Side-chain preferences of a nanobody against a bacterial VRR-NUC domain protein

A single glutamate supplies the only acidic side chain in the largely helical site considered here, a surface that otherwise mixes polar, basic and hydrophobic residues. The site belongs to a bacterial VRR-NUC domain protein, and the binder is a nanobody of 115 residues.

Target sequence: MEEQKLEQTFKRAVLNHGGLALKLITPGYAGIPDRLAILPGGRVAFVEMKRPGGKPRPLQVKRHEQLRQLGCDVAVIDSNERLGAWLAERWLL

Starting binder: QVQLQESGGGLVQAGGSLRLSCAVSGIISNDYFMYWYRQAPGKQRELVAIIAPDGRTYYADSAKGRFTISRDNTKNTVYLQMDNLKPEDTAVYYCNAFNSDGSYWGQGTQVTVSS

Predicted complex (target, then binder):
Amino acid sequence: MEEQKLEQTFKRAVLNHGGLALKLITPGYAGIPDRLAILPGGRVAFVEMKRPGGKPRPLQVKRHEQLRQLGCDVAVIDSNERLGAWLAERWLL
Amino acid sequence: QVQLQESGGGLVQAGGSLRLSCAVSGIISNDYFMYWYRQAPGKQRELVAIIAPDGRTYYADSAKGRFTISRDNTKNTVYLQMDNLKPEDTAVYYCNAFNSDGSYWGQGTQVTVSS
């Protein structure tokens, strides 16, 4: 599956950089991103993994905005291109 | 079995140039991210450049404008062209490839820049 491959690549990239890539399960609170990256320096990023061309559902969009308003780092990764940009933004300085 | 082999390191005077190569075997040439890292003695390893499977490139601030990462899919080789080298570029340079199947490292190649 395309999403499984992308998710595994994401996990390896996070591990390569000394972080933890965790699955995030929030019973009773729908729309939260399904991954949590814990990065060196105590930084945390919420990550929503999607199939190529996939978009967050409306509730997910609302939750992402809610998290961003609280100052959290939230990203949607639906491609190797988006993964590359995500990595560069966080590990290339 | 996936293998990465760096080459092209050496001793160069400040202001000079080197081209590092990372030859990749055991994976398809357009199916992996490639990183160049470097590590100076007593320092943490630092990421220098990324080339993504689609060919997009990204650089650390210390490398921008001086280093260029590129890929030759016909040779399954990734390059790091390093221009206007400075003594602070002295380090062991490593290539790292990863995709959904695994993460693979080369042995490293020494770059020494004298003043």

All structures, and the effect of every substitution, are inferred from computational predictions rather than measured. Residues are numbered sequentially along each chain, without an antibody numbering scheme.

In the starting model, the binder's Phe33 (CDR1) and Phe98 (CDR3) meet the target around Thr9, while its Leu47 (framework), Ile50 and Tyr58 (CDR2) lie along the target helix from Gly84 to Leu92. Binder Asp54 and Arg56 sit near the glutamate, Glu81, and CDR3 forms hydrogen bonds with target Thr9, Arg12 and Asn16. Each mutant is made from, and compared with, the best design so far, termed the incumbent.

1. Changing tyrosine 58 to glutamine in CDR2 is predicted to destabilize binding. The tyrosine lies against target Gly84, Ala85 and Ala88, whereas the mutant cannot be placed reliably on the target. Such small residues present a flat helical face, which probably suits a ring better than a flexible amide.

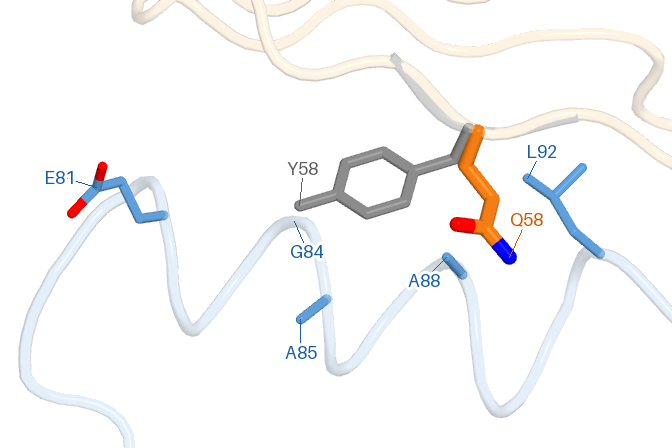
Tyrosine 58 (gray) to glutamine (orange), overlaid on the earlier pose, with target Glu81, Gly84, Ala85, Ala88 and Leu92 in blue. These views use one predicted model apiece and draw its polar contacts as dashes; a bond that most other predictions lack is treated as absent in the text.

2. Substituting phenylalanine 98 to tyrosine in CDR3 is expected to leave the nanobody binding far less tightly. The phenyl ring rests on target Thr9 and Ala13, and with tyrosine no dependable complex emerges. The added hydroxyl may lack either room or a polar partner.

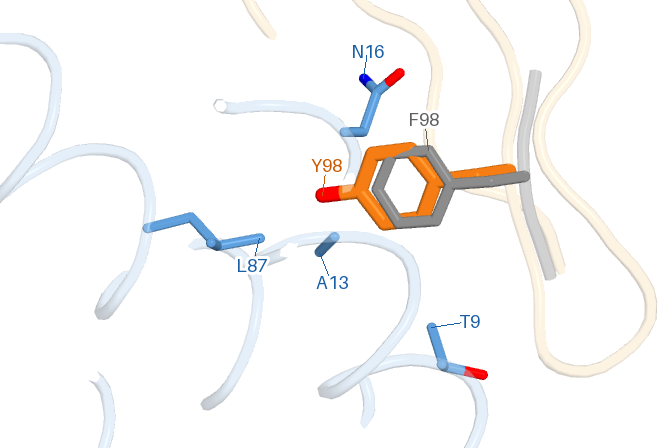
Phenylalanine 98 to tyrosine, beside target Thr9, Ala13, Asn16 and Leu87.

3. Arginine 56 to threonine in CDR2 strengthens predicted binding, and this mutant becomes the incumbent. The arginine's packing and salt bridge with target Glu81 disappear, and threonine makes no persistent contact, but binder Tyr58 gains a hydrogen bond to the backbone of target Ala85. The shorter side chain may let the loop settle more favorably, outweighing the lost ion pair.

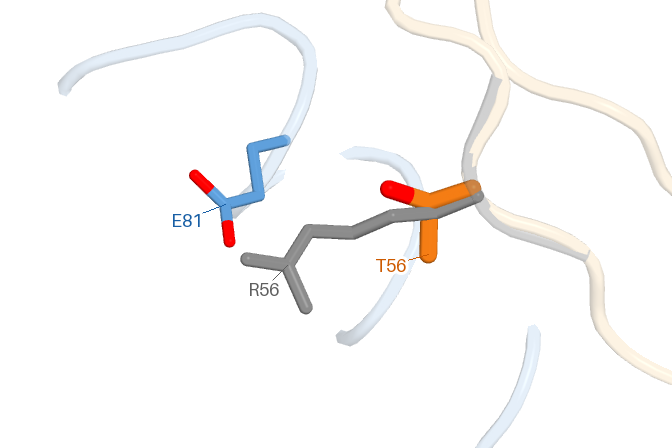
Arginine 56 to threonine, beside target Glu81.

4. With asparagine 99 to aspartate introduced in CDR3, computed affinity falls. Asn99 hydrogen-bonds through its backbone to target Arg12, while aspartate only grazes target Thr9 and Arg12. A negative charge near an arginine thus yields no salt bridge here, and may instead disturb the loop.

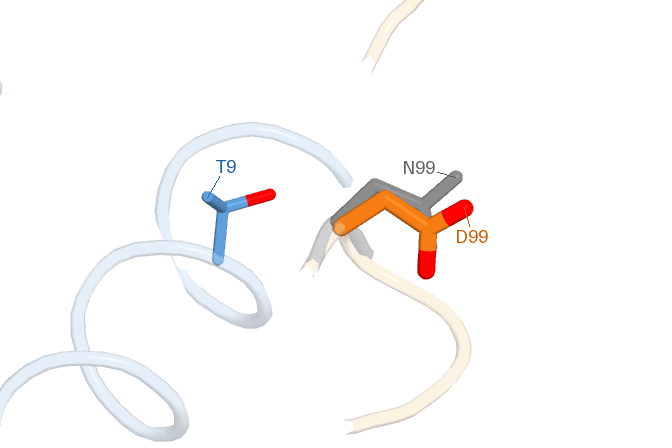
Asparagine 99 to aspartate, near target Thr9.

5. In the glycine 102 to isoleucine mutant, the binder's modelled hold is far weaker. This CDR3 glycine only brushes target Arg12, yet its replacement leaves the binding mode uncertain. The loop may need a backbone conformation, or a close approach, that a β-branched residue cannot manage.

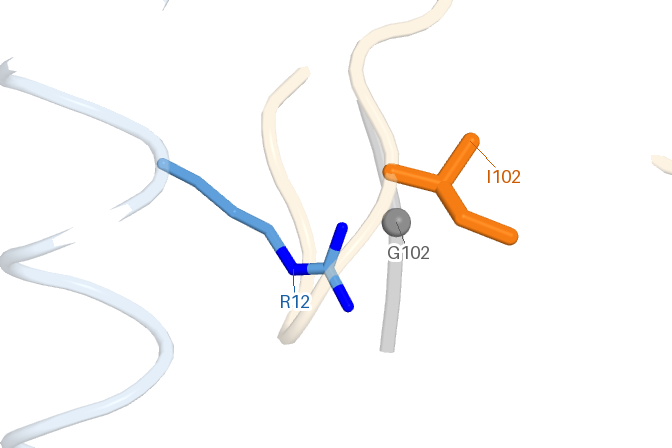
Glycine 102 to isoleucine, overlaid on the earlier pose, with target Arg12.

6. Changing tyrosine 58 to methionine is predicted to be strongly destabilizing for binding. The incumbent's tyrosine both covers the target helix and bonds to its Ala85 backbone, while the mutant has no well-defined placement. Hydrophobicity alone appears to be a poor substitute for the phenolic ring.

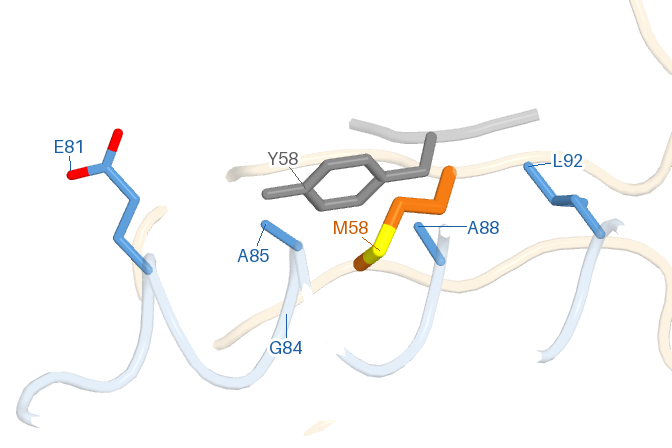
Tyrosine 58 to methionine, with target Gly84, Ala85 and Ala88.

7. Substituting asparagine 99 to histidine is expected to leave binding much looser. The model no longer settles on a complex in which to follow the backbone bond to target Arg12. Histidine retains polarity, so its bulk or shape may be what CDR3 cannot accommodate.

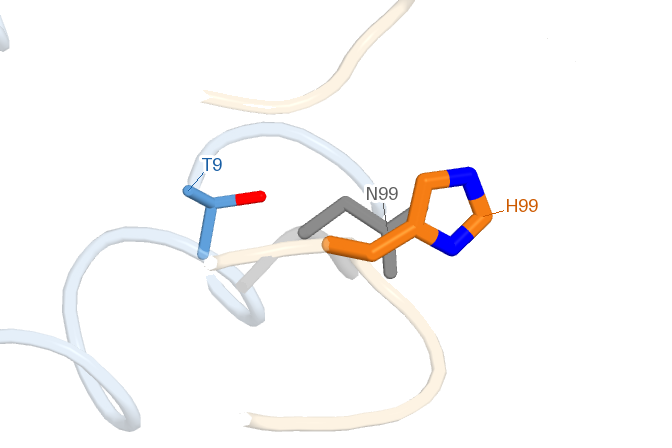
Asparagine 99 to histidine, near target Thr9.

8. Asparagine 99 to leucine greatly weakens predicted binding. An arrangement with the loop bonded to target Arg12 gives way to an uncertain one. Leucine is roughly similar in shape to asparagine, which suggests that the amide chemistry matters.

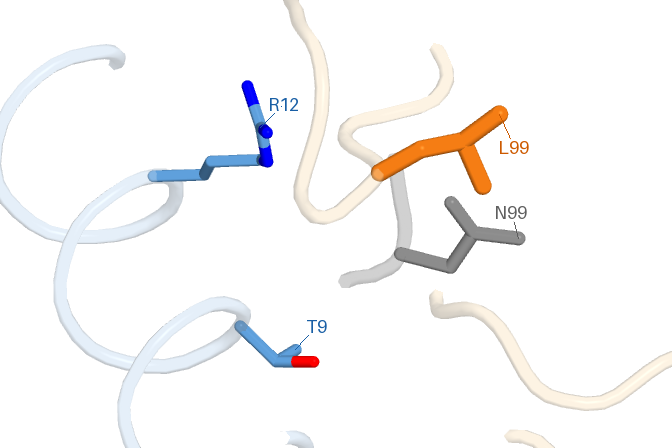
Asparagine 99 to leucine, overlaid on the earlier pose, with target Thr9 and Arg12.

9. With phenylalanine 33 to tyrosine introduced in CDR1, computed affinity falls sharply. Phe33 nestles among target Thr9, Asn80, Leu83 and Gly84, and the mutant finds no convincing fit. As at binder position 98, an enclosed ring probably cannot take a hydroxyl without crowding or a desolvation cost.

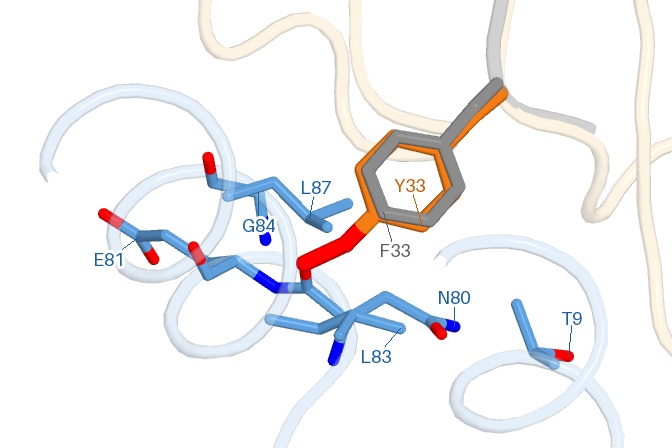
Phenylalanine 33 to tyrosine, among target Thr9, Asn80, Leu83, Gly84 and Leu87.

10. In the tyrosine 58 to asparagine mutant, the predicted hold on the target is weaker. The resulting geometry is too uncertain to assign contacts, but a short amide presumably cannot span target Gly84, Ala85 and Ala88 as the ring does.

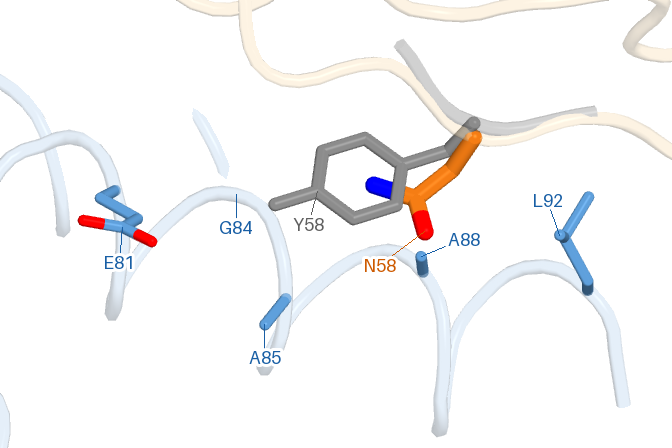
Tyrosine 58 to asparagine, with target Gly84, Ala85 and Ala88.

11. Changing isoleucine 28 to threonine in CDR1 is predicted to stabilize binding, and the substitution is carried forward. Neither residue touches the target consistently, although binder Ile50 now reaches target Ala88. The contacts offer no direct explanation for the gain.

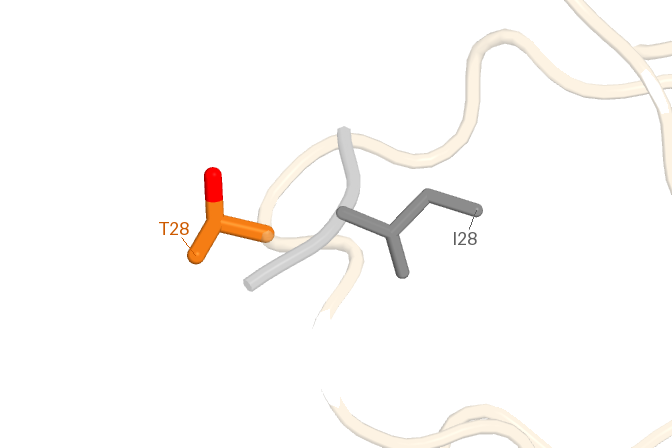
Isoleucine 28 to threonine, with no target residue near enough to draw.

12. Substituting isoleucine 50 to serine in CDR2 is expected to leave the nanobody bound far less tightly. Isoleucine presses against target Ala88 and Leu92, whereas the serine mutant has no trustworthy orientation. A small polar side chain probably leaves this hydrophobic patch poorly covered.

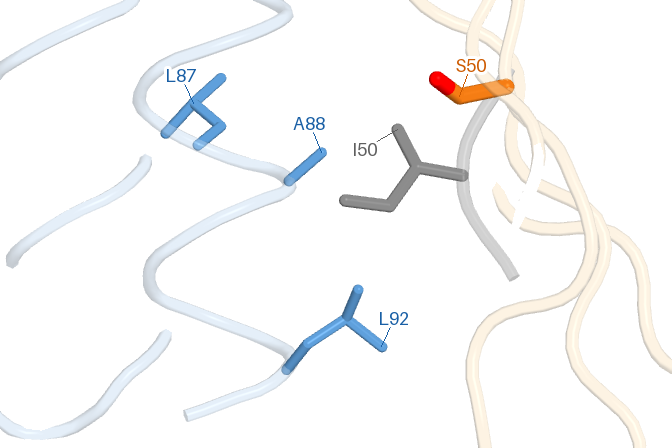
Isoleucine 50 to serine, beside target Leu87, Ala88 and Leu92.

13. Asparagine 99 to isoleucine severely weakens modelled binding. The incumbent's backbone bond to target Arg12 cannot be traced in the poorly determined complex. Since acidic, aromatic and aliphatic replacements all fare worse, the neutral amide may help to shape CDR3.

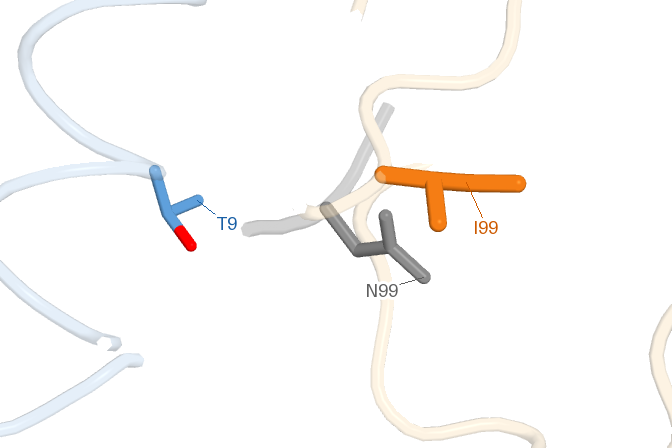
Asparagine 99 to isoleucine, overlaid on the earlier pose, with target Thr9.

14. With aspartate 54 to serine introduced in CDR2, predicted affinity rises, giving a new incumbent. Aspartate holds its negative charge against that of target Glu81. Serine instead hydrogen-bonds to the glutamate, and binder Thr56 now does so too, so the gain plausibly comes from exchanging repulsion for hydroxyl donors.

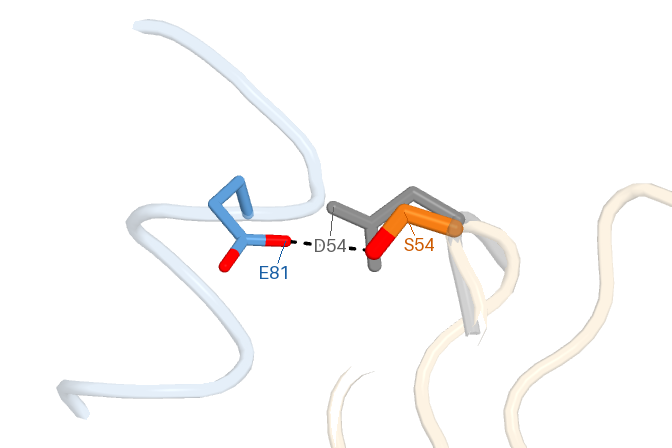
Aspartate 54 to serine, beside target Glu81.

15. In the serine 54 to tyrosine mutant, the computed hold is much weaker. Tyrosine leans on target Asn80 instead of bonding to Glu81, and binder Ile50 loses contact with target Ala88. The hydroxyl apparently needs a short side chain to meet the carboxylate.

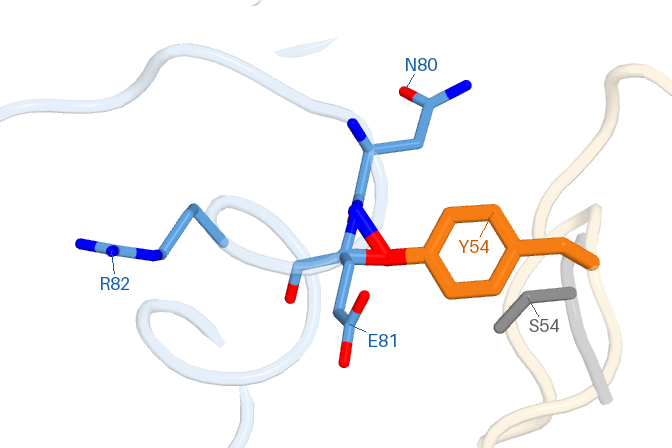
Serine 54 to tyrosine, with target Asn80, Glu81 and Arg82.

16. Changing tyrosine 35 to tryptophan in CDR1 is predicted to destabilize binding. Tryptophan still lies against target His17 and also reaches Leu87, but the tyrosine's hydrogen bond to His17 is lost, as is binder Phe33's contact with Leu87. Binder Tyr37 gains packing and a hydrogen bond with His17, and binder Trp105 bonds to target Asn16. These additions seem not to repay the disturbance caused by the larger ring.

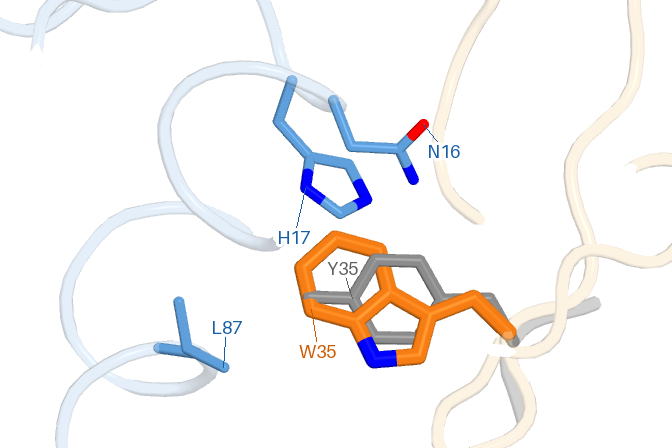
Tyrosine 35 to tryptophan, with target Asn16, His17 and Leu87.

17. Substituting tyrosine 58 to asparagine, now in the incumbent carrying Thr28 and Ser54, is expected to leave binding far looser. Of the tyrosine's target partners, asparagine retains only Ala88. Binder Ser54 gains packing against target Glu81, but binder Tyr35 and Thr56 lose their respective hydrogen bonds to His17 and Glu81, and binder Ile50 parts from target Leu92. These scattered losses suggest that the ring helps to seat the whole nanobody.

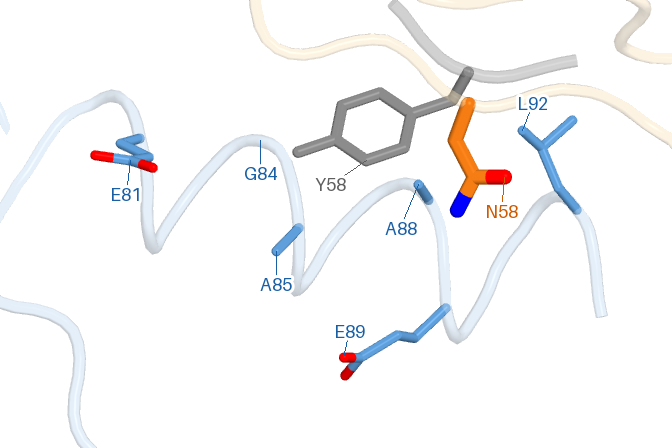
Tyrosine 58 to asparagine, with target Glu81, Gly84, Ala85, Ala88 and Leu92.

18. Alanine 52 to threonine in CDR2 strengthens predicted binding and is retained. Alanine has no lasting contact with the target, whereas threonine hydrogen-bonds to Glu81. A carboxylate can accept several such bonds, so the new hydroxyl probably complements those of binder Ser54 and Thr56.

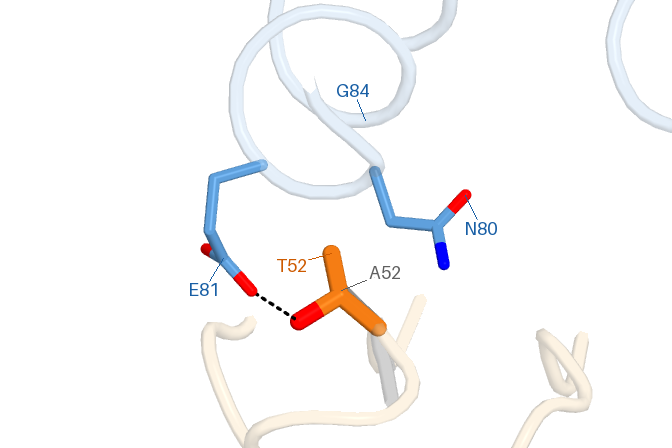
Alanine 52 to threonine, with target Asn80, Glu81 and Gly84.

19. With aspartate 101 to glutamate introduced in CDR3, computed affinity holds about steady, and the incumbent stays. Both residues bond to target Arg12 through their backbone, which may explain the tolerance. Binder Tyr58 loses its hydrogen bond to target Ala85 without evident net cost.

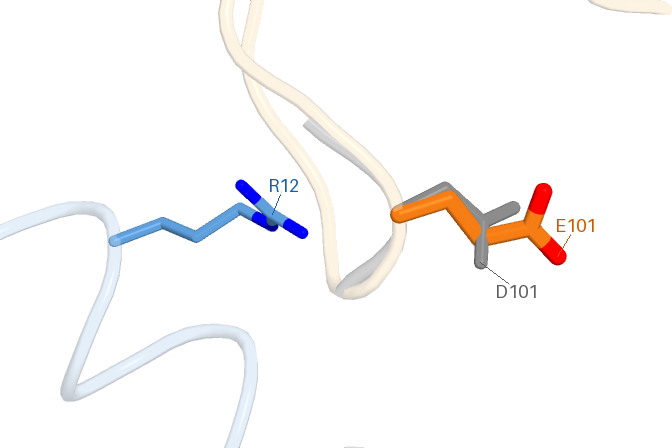
Aspartate 101 to glutamate, beside target Arg12.

The best design overall is mutant 18, which combines isoleucine 28 to threonine, alanine 52 to threonine, aspartate 54 to serine and arginine 56 to threonine. Its interface is modelled with confidence, and its predicted binding is far better than that of the starting nanobody.

Final binder: QVQLQESGGGLVQAGGSLRLSCAVSGITSNDYFMYWYRQAPGKQRELVAIITPSGTTYYADSAKGRFTISRDNTKNTVYLQMDNLKPEDTAVYYCNAFNSDGSYWGQGTQVTVSS

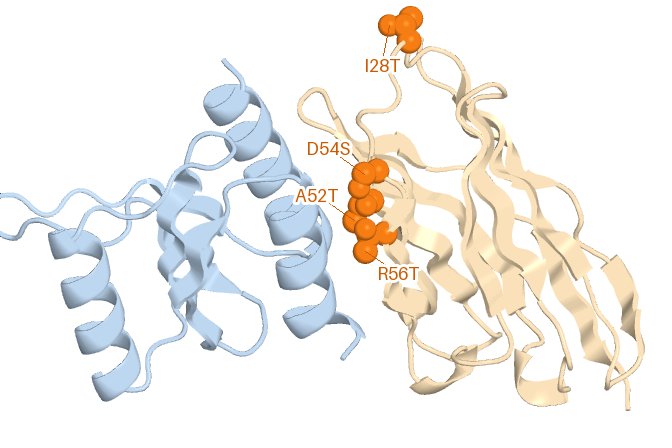
The final complex, with the target pale blue, the binder pale orange and the side chains that differ from the start as orange spheres.

Against this target, the predictions favor a closely fitted nonpolar core. Binder Phe33 and Phe98 cover the region around target Thr9 and Leu87, and neither tolerates an added hydroxyl. Binder Ile50 supplies aliphatic bulk against target Leu87, Ala88 and Leu92. Tyrosine is preferred to every alternative tried at binder position 58, where it lies over the target's glycine and alanines, and to tryptophan at position 35, where it bonds to target His17.

Around target Glu81, the predictions favor short, neutral hydroxyl donors at binder positions 52, 54 and 56. They disfavor a like charge or a bulky ring at 54, and even a salt-bridging arginine at 56 fares worse than threonine. Threonine is also preferred to isoleucine at binder position 28, for reasons that remain unclear.

In CDR3, which grips target Thr9 and Arg12 largely through its backbone, the predictions favor keeping Asn99 and Gly102, probably to preserve the loop's shape, while position 101 accepts either acidic residue. Binder Asn96 and Ser103, bonded to target Asn16, and binder Leu47, against target Trp91 and Leu92, also contribute contacts, although their preferences remain untested.